Reading an antibody interface with a RelE/ParE family toxin

An isoleucine on a loop, set between an asparagine and a leucine, is the landmark of this site on a type II toxin-antitoxin system RelE/ParE family toxin from an Erysipelotrichia bacterium. The site also takes in a helix tyrosine and strands bearing basic and hydrophobic side chains. The binder is an antibody Fv. All structures here are modelled, and the effects on binding are calculated from them, not measured.

Target sequence: MNFRVYFSKYAYQQLNQLEEANRVLLLGWLKKNLEGTNAPRLLGHPLKNILFGHYKFVVGRFRLLILIEDKKLVVLKINETK

Starting design: VH: EVKLEESGGGLVQPGGSMKLSCAASGFIFSNYSMDWVRQSPEKGLEWVAEIESKAYGYATNYAESVKGRFTISRDDSRSVVYLQMNNLKPEDTGIYYCTGNNLAYWGQGTTLTVSS VL: DIVLTQSPASLAVSLGQRATISCRASESLATPDYDGLNWFQQKAGQPPKFLIYAAVILYSGVPARFSGSGSGTDFSLIIHPVEEDDTAVYFCQQSHKYPWTFGGGTKLEIK

Computed backbone of the complex, before any changes:
């Protein structure tokens, strides 16, 4: 079993507040690209400075802050670039 | 368990000097920036100085109120960070905390009193 | 320097209720990926304790009844439900731009 995708309480609330089309887009992308992956860091960019183990992932106009550890990908924050 | 232990505080006259030390354990010291933060009733919490990890060239940053008087340094082989304080003033009085990983880790503090 | 203004200066909250503490920054703390705002708890005679980073991320080992919200210049620390152990002074702190700066603190008392 490889990595599994989880949402923090904060990110889950953000997800539920998105327009349905965007929520479906993000969940579909996460399922296709990250859920069950054995290469969780391949599509992400590591954050420098204070966020060791944290990665940014770009999905269309959305940026996801994800903590990668212990076979988990925890979505911590969903940002929209515009 | 992350542990930071400060030492070297005490009473010093204005114009004097003091060197604080902070011994670190429980994390890979060389990977993290280290900071000094002080606290006094008059000014509250005040960031003093930072030294970056080796990967960032040990770059240093200082609060304006201490520039030219204080020097932060580190010894990665001993997992220790230092604060050399010169030309001390009464307004430097306070509790000095050693901190790491961008203020996520804190020691118990050491008290510096600058008084005649 | 970025000024952080906390409100209220103090509050008393009944056991089990919600406490909300606000922090306003004099300029935006946002990056494309996160906001450079942290929250700390300080109990009498102790060093500050790290609670929340990047405005919204709960630090490891901190109880889930703590949460952070906000972005840009306006941020909140939320404690729900409040427990007696939460009596402390709470500080916001920004790590967006040197020099790092702290808010003036908010004293929380459980009545």
């Amino acid at each position: 079993m490889n990595f599994r995708v989880y949402f923090s309480k904060y990110a889950y609330q953000q997800l539920n507040q998105l327009e349905e089309a965007n929520r479906v887009l993000l969940l579909g992308w996460l399922k296709k690209n990250l859920e069950g992956t054995n290469a969780p860091r391949l599509l992400g960019h590591p954050l420098k400075n204070i966020l060791f183990g944290h990665y940014k992932f770009v999905v269309g106009r959305f940026r996801l802050l994800i903590l990668i550890e212990d076979k988990k990908l925890v979505v911590l924050k969903i940002n929209e670039t515009k | 368990e992350v542990k930071l232990e400060e030492s070297g505080g005490g009473l010093v006259q204005p114009g004097g000097s003091m060197k604080l030390s902070c011994a670190a354990s429980g994390f890979i010291f060389s990977n993290y920036s280290m900071d000094w933060v002080r606290q006094s009733p008059e000014k509250g919490l005040e960031w003093v100085a930072e030294i970056e990890s080796k990967a960032y060239g040990y770059a240093t940053n200082y609060a304006e109120s201490v520039k030219g008087r204080f020097t932060i340094s580190r010894d990665d082989s001993r997992s220790v960070v230092y604060l050399q304080m010169n030309n001390l003033k009464p307004e430097d009085t306070g509790i000095y905390y050693c901190t790491g990983n961008n203020l996520a880790y804190w020691g118990q503090g050491t008290t510096l009193t600058v008084s005649s | 320097d970025i000024v952080l203004t906390q409100s209220p200066a103090s509050l008393a909250v009944s056991l089990g209720q919600r406490a909300t503490i606000s922090c306003r920054a004099s300029e935006s703390l946002a990056t494309p990926d996160y906001d450079g705002l942290n929250w700390f708890q300080q109990k009498a005679g102790q060093p500050p304790k790290f609670l929340i980073y990047a405005a919204v991320i709960l630090y490891s080992g901190v109880p889930a009844r703590f949460s952070g919200s906000g972005s840009g210049t306006d941020f909140s620390l939320i404690i729900h439900p409040v427990e007696e152990d939460d009596t402390a002074v709470y500080f916001c702190q920004q790590s967006h731009k040197y020099p790092w700066t702290f808010g003036g603190g908010t004293k929380l008392e459980i009545k």

Numbering is sequential along each chain and follows no antibody scheme. At the start, CDR-L1 faces the basic residues: VL Asp33 pairs with target Lys56 and Arg63, and VL Asp35 with target Lys77. VH Asn102, in CDR-H3, rests against the landmark, target Ile50.

The first candidate puts glycine in place of VL Pro32 and serine in place of VL Asp35, and predicted affinity falls. The proline lay against target Arg63 and the aspartate formed a salt bridge with target Lys77. The variant cannot be placed reliably on the target, so its contacts are unknown. A looser loop or the missing charge could be responsible.

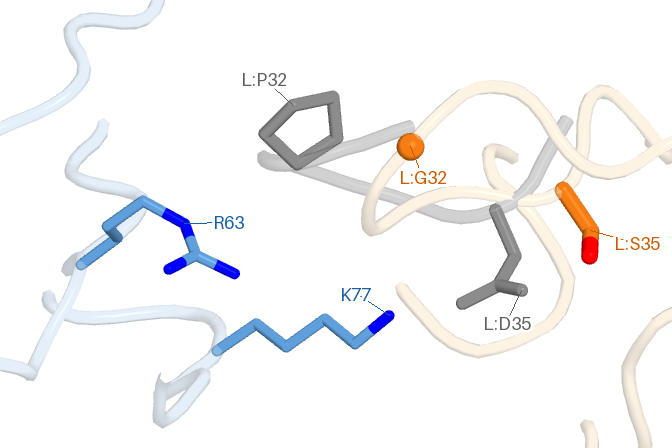
Glycine and serine in place of VL Pro32 and Asp35, near target Arg63 and Lys77, with old side chains gray, new ones orange and target residues blue. Throughout, dashed lines are the polar contacts of just the one model drawn; the text follows the consensus of the predictions, so the two can differ.

Tyrosine in place of VL Asp33 brings a large predicted gain. The salt bridges to target Lys56 and Arg63 give way to packing against the same residues, plausibly because an aromatic ring suits their long, positively charged side chains. VL Pro32 leaves Arg63, while in CDR-H1, VH Tyr32 meets target Asn49 and VH Ser33 hydrogen bonds to it, so some benefit may arise at a distance. This becomes the working design.

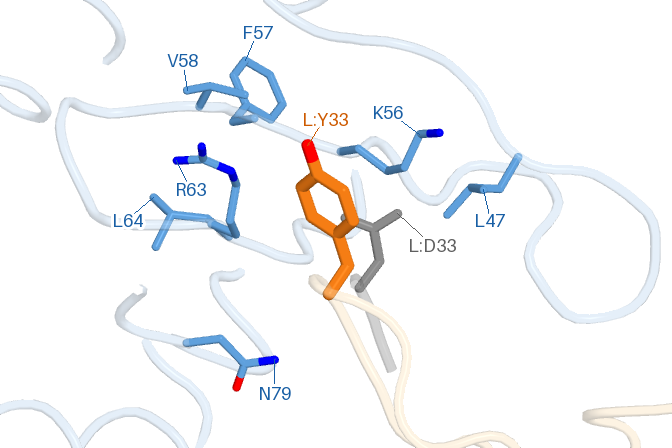
Tyrosine in place of VL Asp33, with target Lys56, Arg63 and Asn79.

Arginine in place of VH Asn101, together with isoleucine in place of VL Tyr33, is disfavored by the calculation. The CDR-H3 asparagine sits against target Asn49 and Ile50 and hydrogen bonds to the Ile50 backbone. Arginine adds bonds to the backbone of target Asn49 and Phe52, and isoleucine additionally reaches target Leu47. VL Pro32 loses a backbone hydrogen bond to target Asn79, but overall the contacts do not explain the loss.

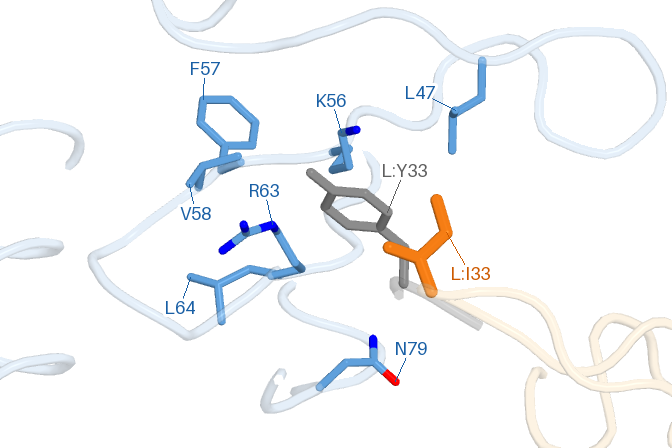
Isoleucine in place of VL Tyr33, with target Leu47, Lys56 and Arg63.

With arginine in place of VL Asp35, predicted affinity falls sharply. No dependable bound arrangement emerges. The likely reason is electrostatic, since the swap removes the partner of target Lys77 and offers that lysine another positive charge.

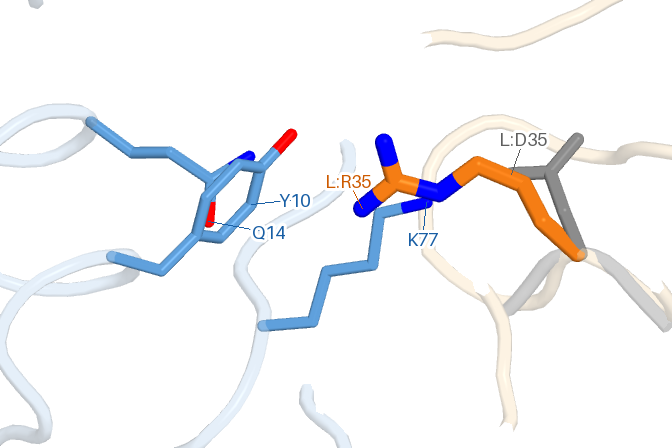
Arginine in place of VL Asp35, overlaid on the working design's pose, with target Tyr10, Gln14 and Lys77.

Tyrosine in place of VH Ala104, in CDR-H3, is predicted to weaken binding. Alanine only grazes target Ile50, whereas the ring packs against it, but VH Tyr32 and Ser33 lose their hold on target Asn49. The added bulk may disturb how the neighboring loops fit together.

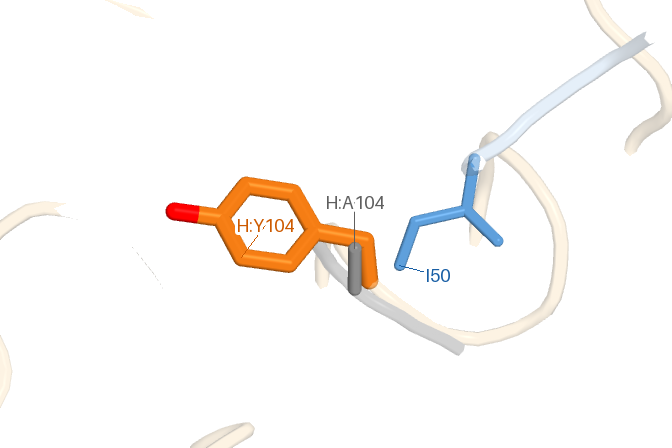
Tyrosine in place of VH Ala104, beside target Ile50.

The next candidate has proline in place of both VH Tyr56 and VL Asp35, and shows a large predicted loss. The CDR-H2 tyrosine lay along target Lys48, and the aspartate paired with target Lys77. The new complex is too uncertain to read. Proline cannot supply the salt bridge and might distort either loop.

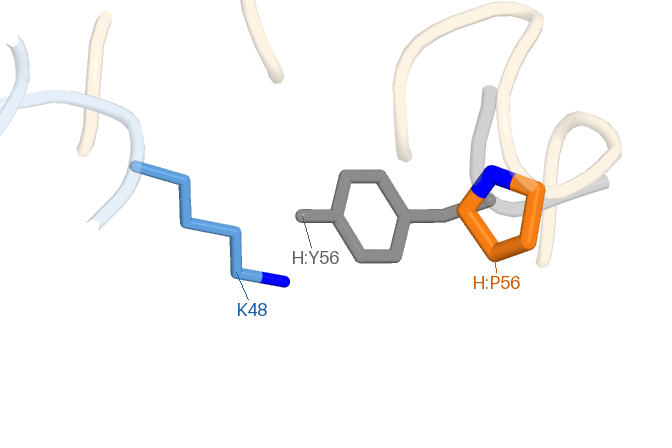
Proline in place of VH Tyr56, overlaid on the working design's pose, with target Lys48.

Isoleucine in place of VH Asn101 and tyrosine in place of VL Pro32 are together strongly disfavored by the calculation. Isoleucine has no polar group to bond with the backbone of target Ile50, and it scarcely reaches that loop. VL position 32 keeps its backbone hydrogen bond to target Asn79. Suspicion therefore falls on the VH swap, though it is not tested alone.

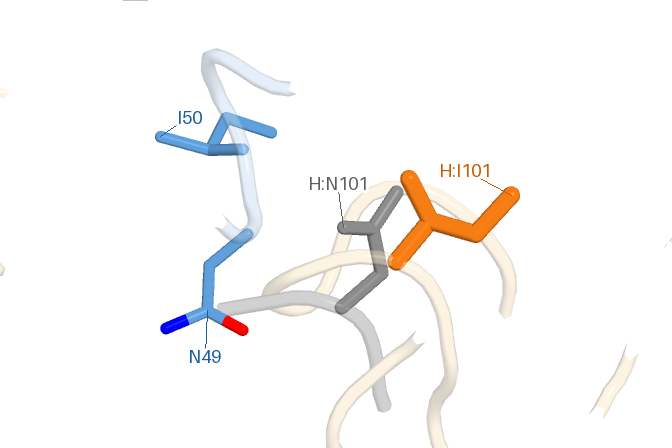
Isoleucine in place of VH Asn101, with target Asn49 and Ile50.

Proline in place of VH Tyr32 is predicted to be roughly neutral. Packing against target Asn49 dwindles to a light touch, and VH Asn101 no longer packs against target Ile50. These contacts seem either inexpensive to lose or offset by something unseen. The working design keeps its tyrosine.

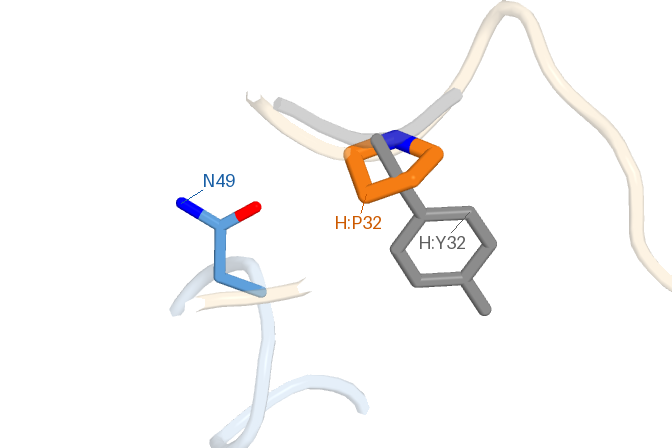
Proline in place of VH Tyr32, beside target Asn49.

Arginine in place of VH Asn101, now paired with phenylalanine in place of VL Tyr34, gives a predicted loss. Arginine bonds to the backbone of target Asn49 as well as Ile50, and phenylalanine preserves the contact with target Leu51. Nothing in those contacts accounts for the result, although both candidates with this arginine fare poorly.

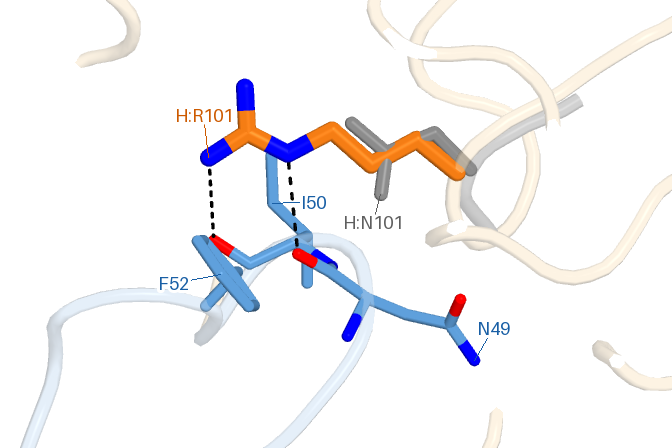
Arginine in place of VH Asn101, with target Asn49, Ile50 and Phe52.

When glycine stands in place of VH Asn102 and aspartate in place of VL Tyr33, predicted affinity falls. The asparagine packed against target Asn49 and Ile50, while glycine merely brushes Ile50. Aspartate recovers its salt bridges to target Lys56 and Arg63, but VL Asp35 loses its own to target Lys77. Undoing the earlier gain could suffice to explain this, leaving the glycine's share unknown.

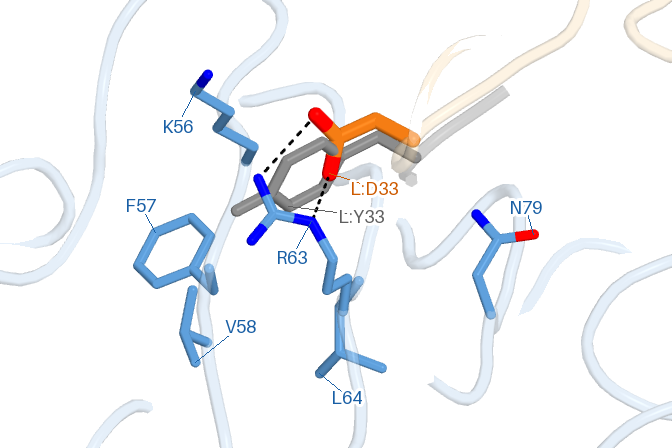
Aspartate in place of VL Tyr33, with target Lys56, Arg63 and Asn79.

Lysine in place of VL Tyr34 is predicted to be strongly deleterious. Either side chain touches target Leu51, so the contact alone says little. A flexible, charged chain probably covers leucine less well than a ring does, and it brings positive charge near target Lys77.

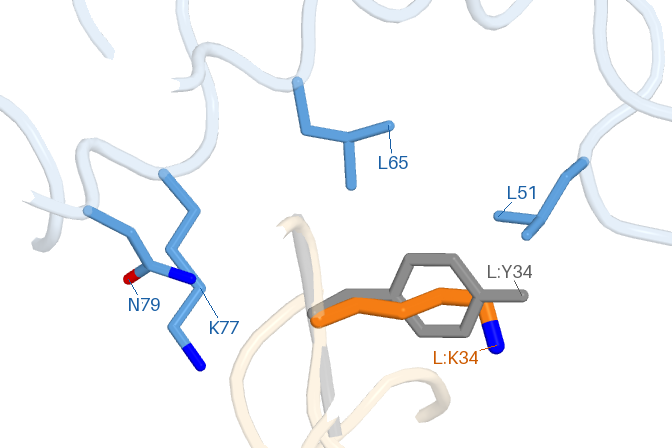
Lysine in place of VL Tyr34, with target Leu51, Leu65, Lys77 and Asn79.

In CDR-L2, tryptophan in place of VL Tyr59 is predicted to weaken binding. Tyrosine rests on target Ile50, but tryptophan finds no consistent contact with the target. The larger ring may not fit the same space.

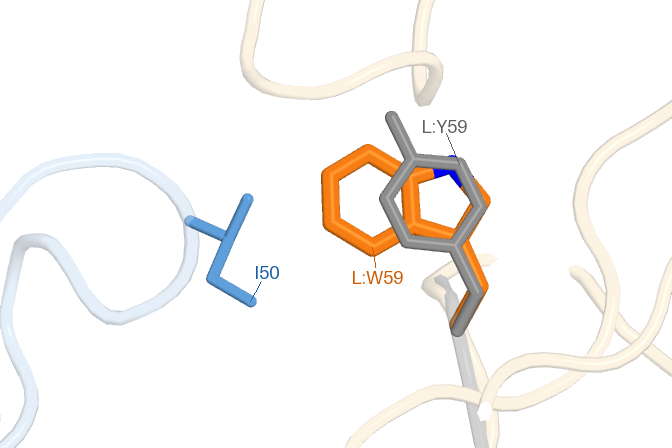
Tryptophan in place of VL Tyr59, with target Ile50.

Phenylalanine in place of VH Asn101 plus methionine in place of VL Tyr59 yields a predicted loss. Both original residues touched target Ile50, and neither replacement settles on the target. VH Asn102 takes over the hydrogen bond to the Ile50 backbone, yet CDR-H1 loses part of its grip on target Asn49. Either swap could contribute.

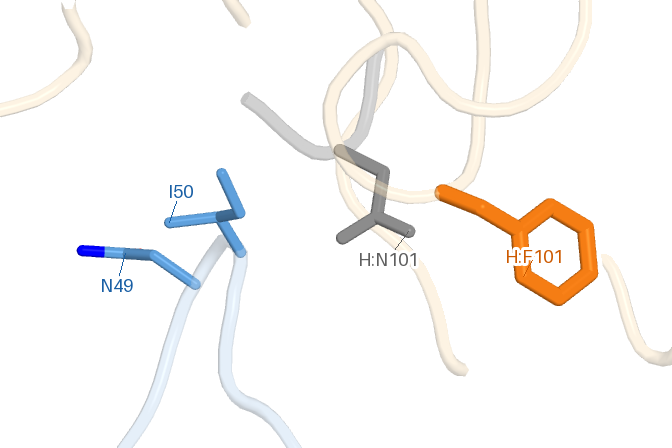
Phenylalanine in place of VH Asn101, with target Asn49 and Ile50.

With isoleucine in place of VL Val56, predicted affinity rises. This CDR-L2 position keeps its contact with target Tyr10 on the helix and now also reaches target Lys77. The extra carbon probably fills space beside the lysine's hydrocarbon stem while preserving valine's branched shape. The swap joins VL Tyr33 in the working design.

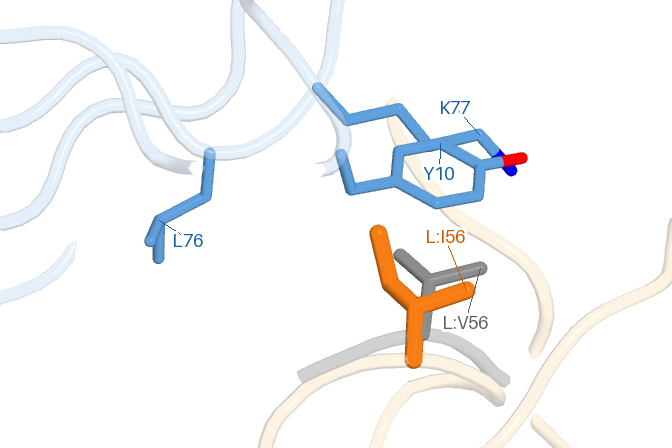
Isoleucine in place of VL Val56, with target Tyr10, Leu76 and Lys77.

Leucine in place of both VH Tyr32 and VH Asn101 produces a large predicted loss. VH Leu32 drifts off target Asn49, and VH Ser33 loses its backbone hydrogen bond to that residue. VH Leu101 still packs against target Asn49 and Ile50 but cannot bond to the backbone there. Since proline is tolerated at VH 32, the missing hydrogen bonds are the likelier cause.

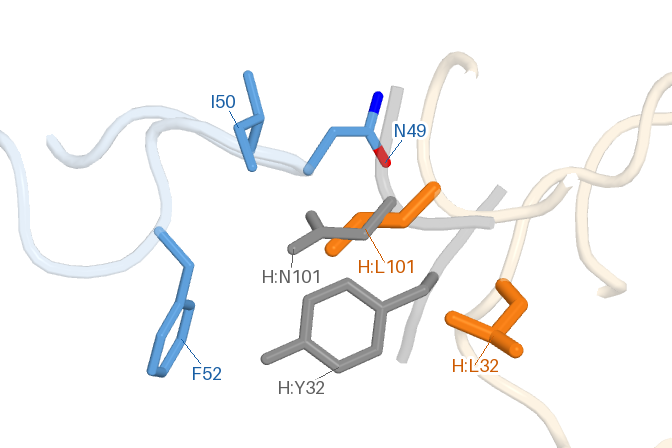
Leucine in place of VH Tyr32 and Asn101, with target Asn49, Ile50 and Phe52.

Serine in place of VH Asn31, with aspartate in place of VH Tyr56, is predicted to strengthen binding. VH position 31 only skims target Asn49 before and after. Aspartate maintains the tyrosine's contact with target Lys48 and adds a salt bridge, while VH Glu52 gives up its bridge to that lysine. A better placed charge pair may explain the gain, but the swaps are not separated. Both enter the working design.

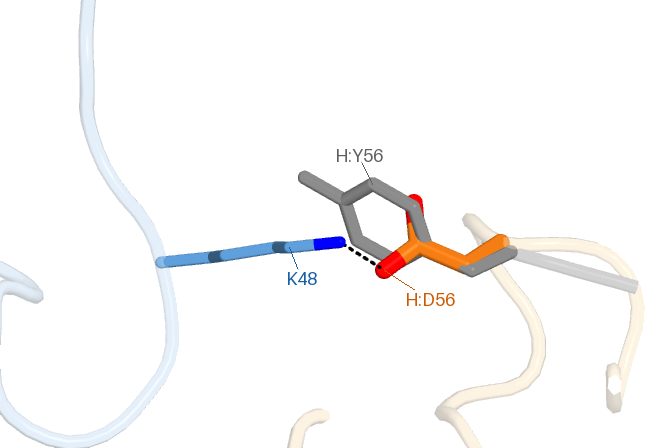
Aspartate in place of VH Tyr56, beside target Lys48.

Leucine in place of VL Pro32 leaves predicted affinity about unchanged. The hydrogen bond to target Asn79 comes from the binder's backbone and survives the swap, which may be why the side chain matters little here. Proline stays.

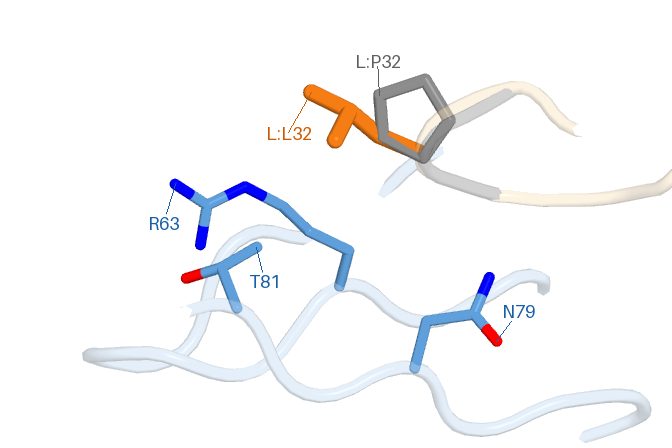
Leucine in place of VL Pro32, with target Arg63, Asn79 and Thr81.

Glutamine in place of VL Tyr33 is disfavored by the calculation. It still lies against target Lys56 and Arg63 and even reaches target Leu64. The difference is presumably in the kind of contact, with a flexible amide offering less than a broad, rigid ring.

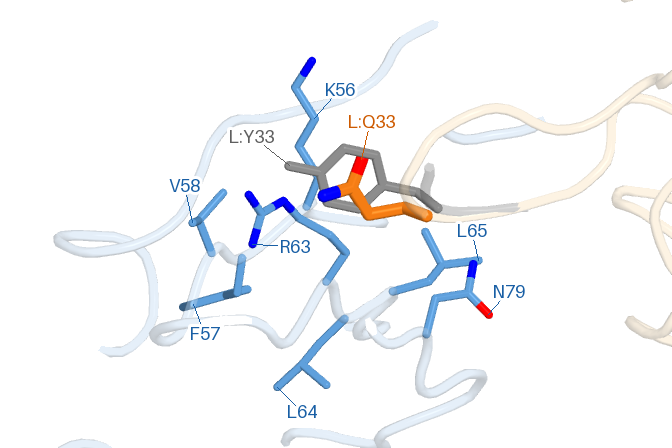
Glutamine in place of VL Tyr33, with target Lys56, Arg63 and Leu64.

The best design overall carries serine in place of VH Asn31, aspartate in place of VH Tyr56, tyrosine in place of VL Asp33 and isoleucine in place of VL Val56. It shows a large predicted gain over the start, and its interface is modelled with confidence.

Final design: VH: EVKLEESGGGLVQPGGSMKLSCAASGFIFSSYSMDWVRQSPEKGLEWVAEIESKADGYATNYAESVKGRFTISRDDSRSVVYLQMNNLKPEDTGIYYCTGNNLAYWGQGTTLTVSS VL: DIVLTQSPASLAVSLGQRATISCRASESLATPYYDGLNWFQQKAGQPPKFLIYAAIILYSGVPARFSGSGSGTDFSLIIHPVEEDDTAVYFCQQSHKYPWTFGGGTKLEIK

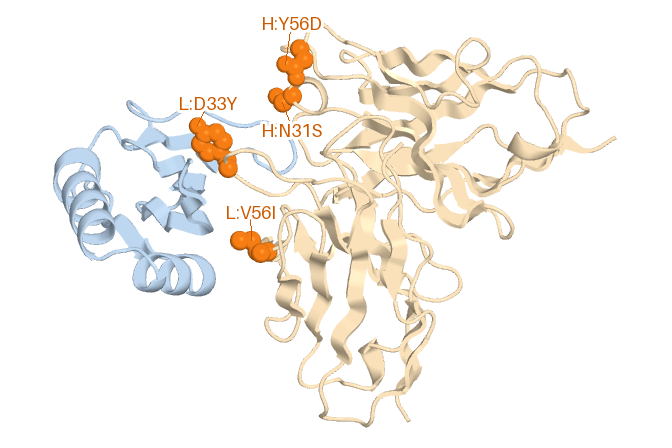
The whole final complex, with the target pale blue, the binder pale orange and side chains that differ from the start as orange spheres.

Along the target's strands, the predictions favor tyrosine at VL 33 against target Lys56 and Arg63, ahead of glutamine and even the charge-matched aspartate. They favor aspartate at VL 35 opposite target Lys77, tyrosine at VL 34 over target Leu51, and isoleucine at VL 56 between target Tyr10 and Lys77. Positive side chains at VL 34 or 35 are the clearest things to avoid.

At the target's loop, they favor compact polar residues, with VH Asn101 bonding to the backbone of target Ile50, VH Ser33 bonding to target Asn49, and probably VH Asp56 pairing with target Lys48. VL Tyr59 covers target Ile50, alongside the untested framework residues VL Phe50 and Tyr53. Extra bulk at VH 104 or VL 59 is disfavored, as is every candidate with arginine or a hydrophobic residue at VH 101, though each of those carries a second swap. Position 32 in either chain allows some freedom, but the designs predicted to bind best keep the hydrogen bonds around target Asn49 and Ile50 intact.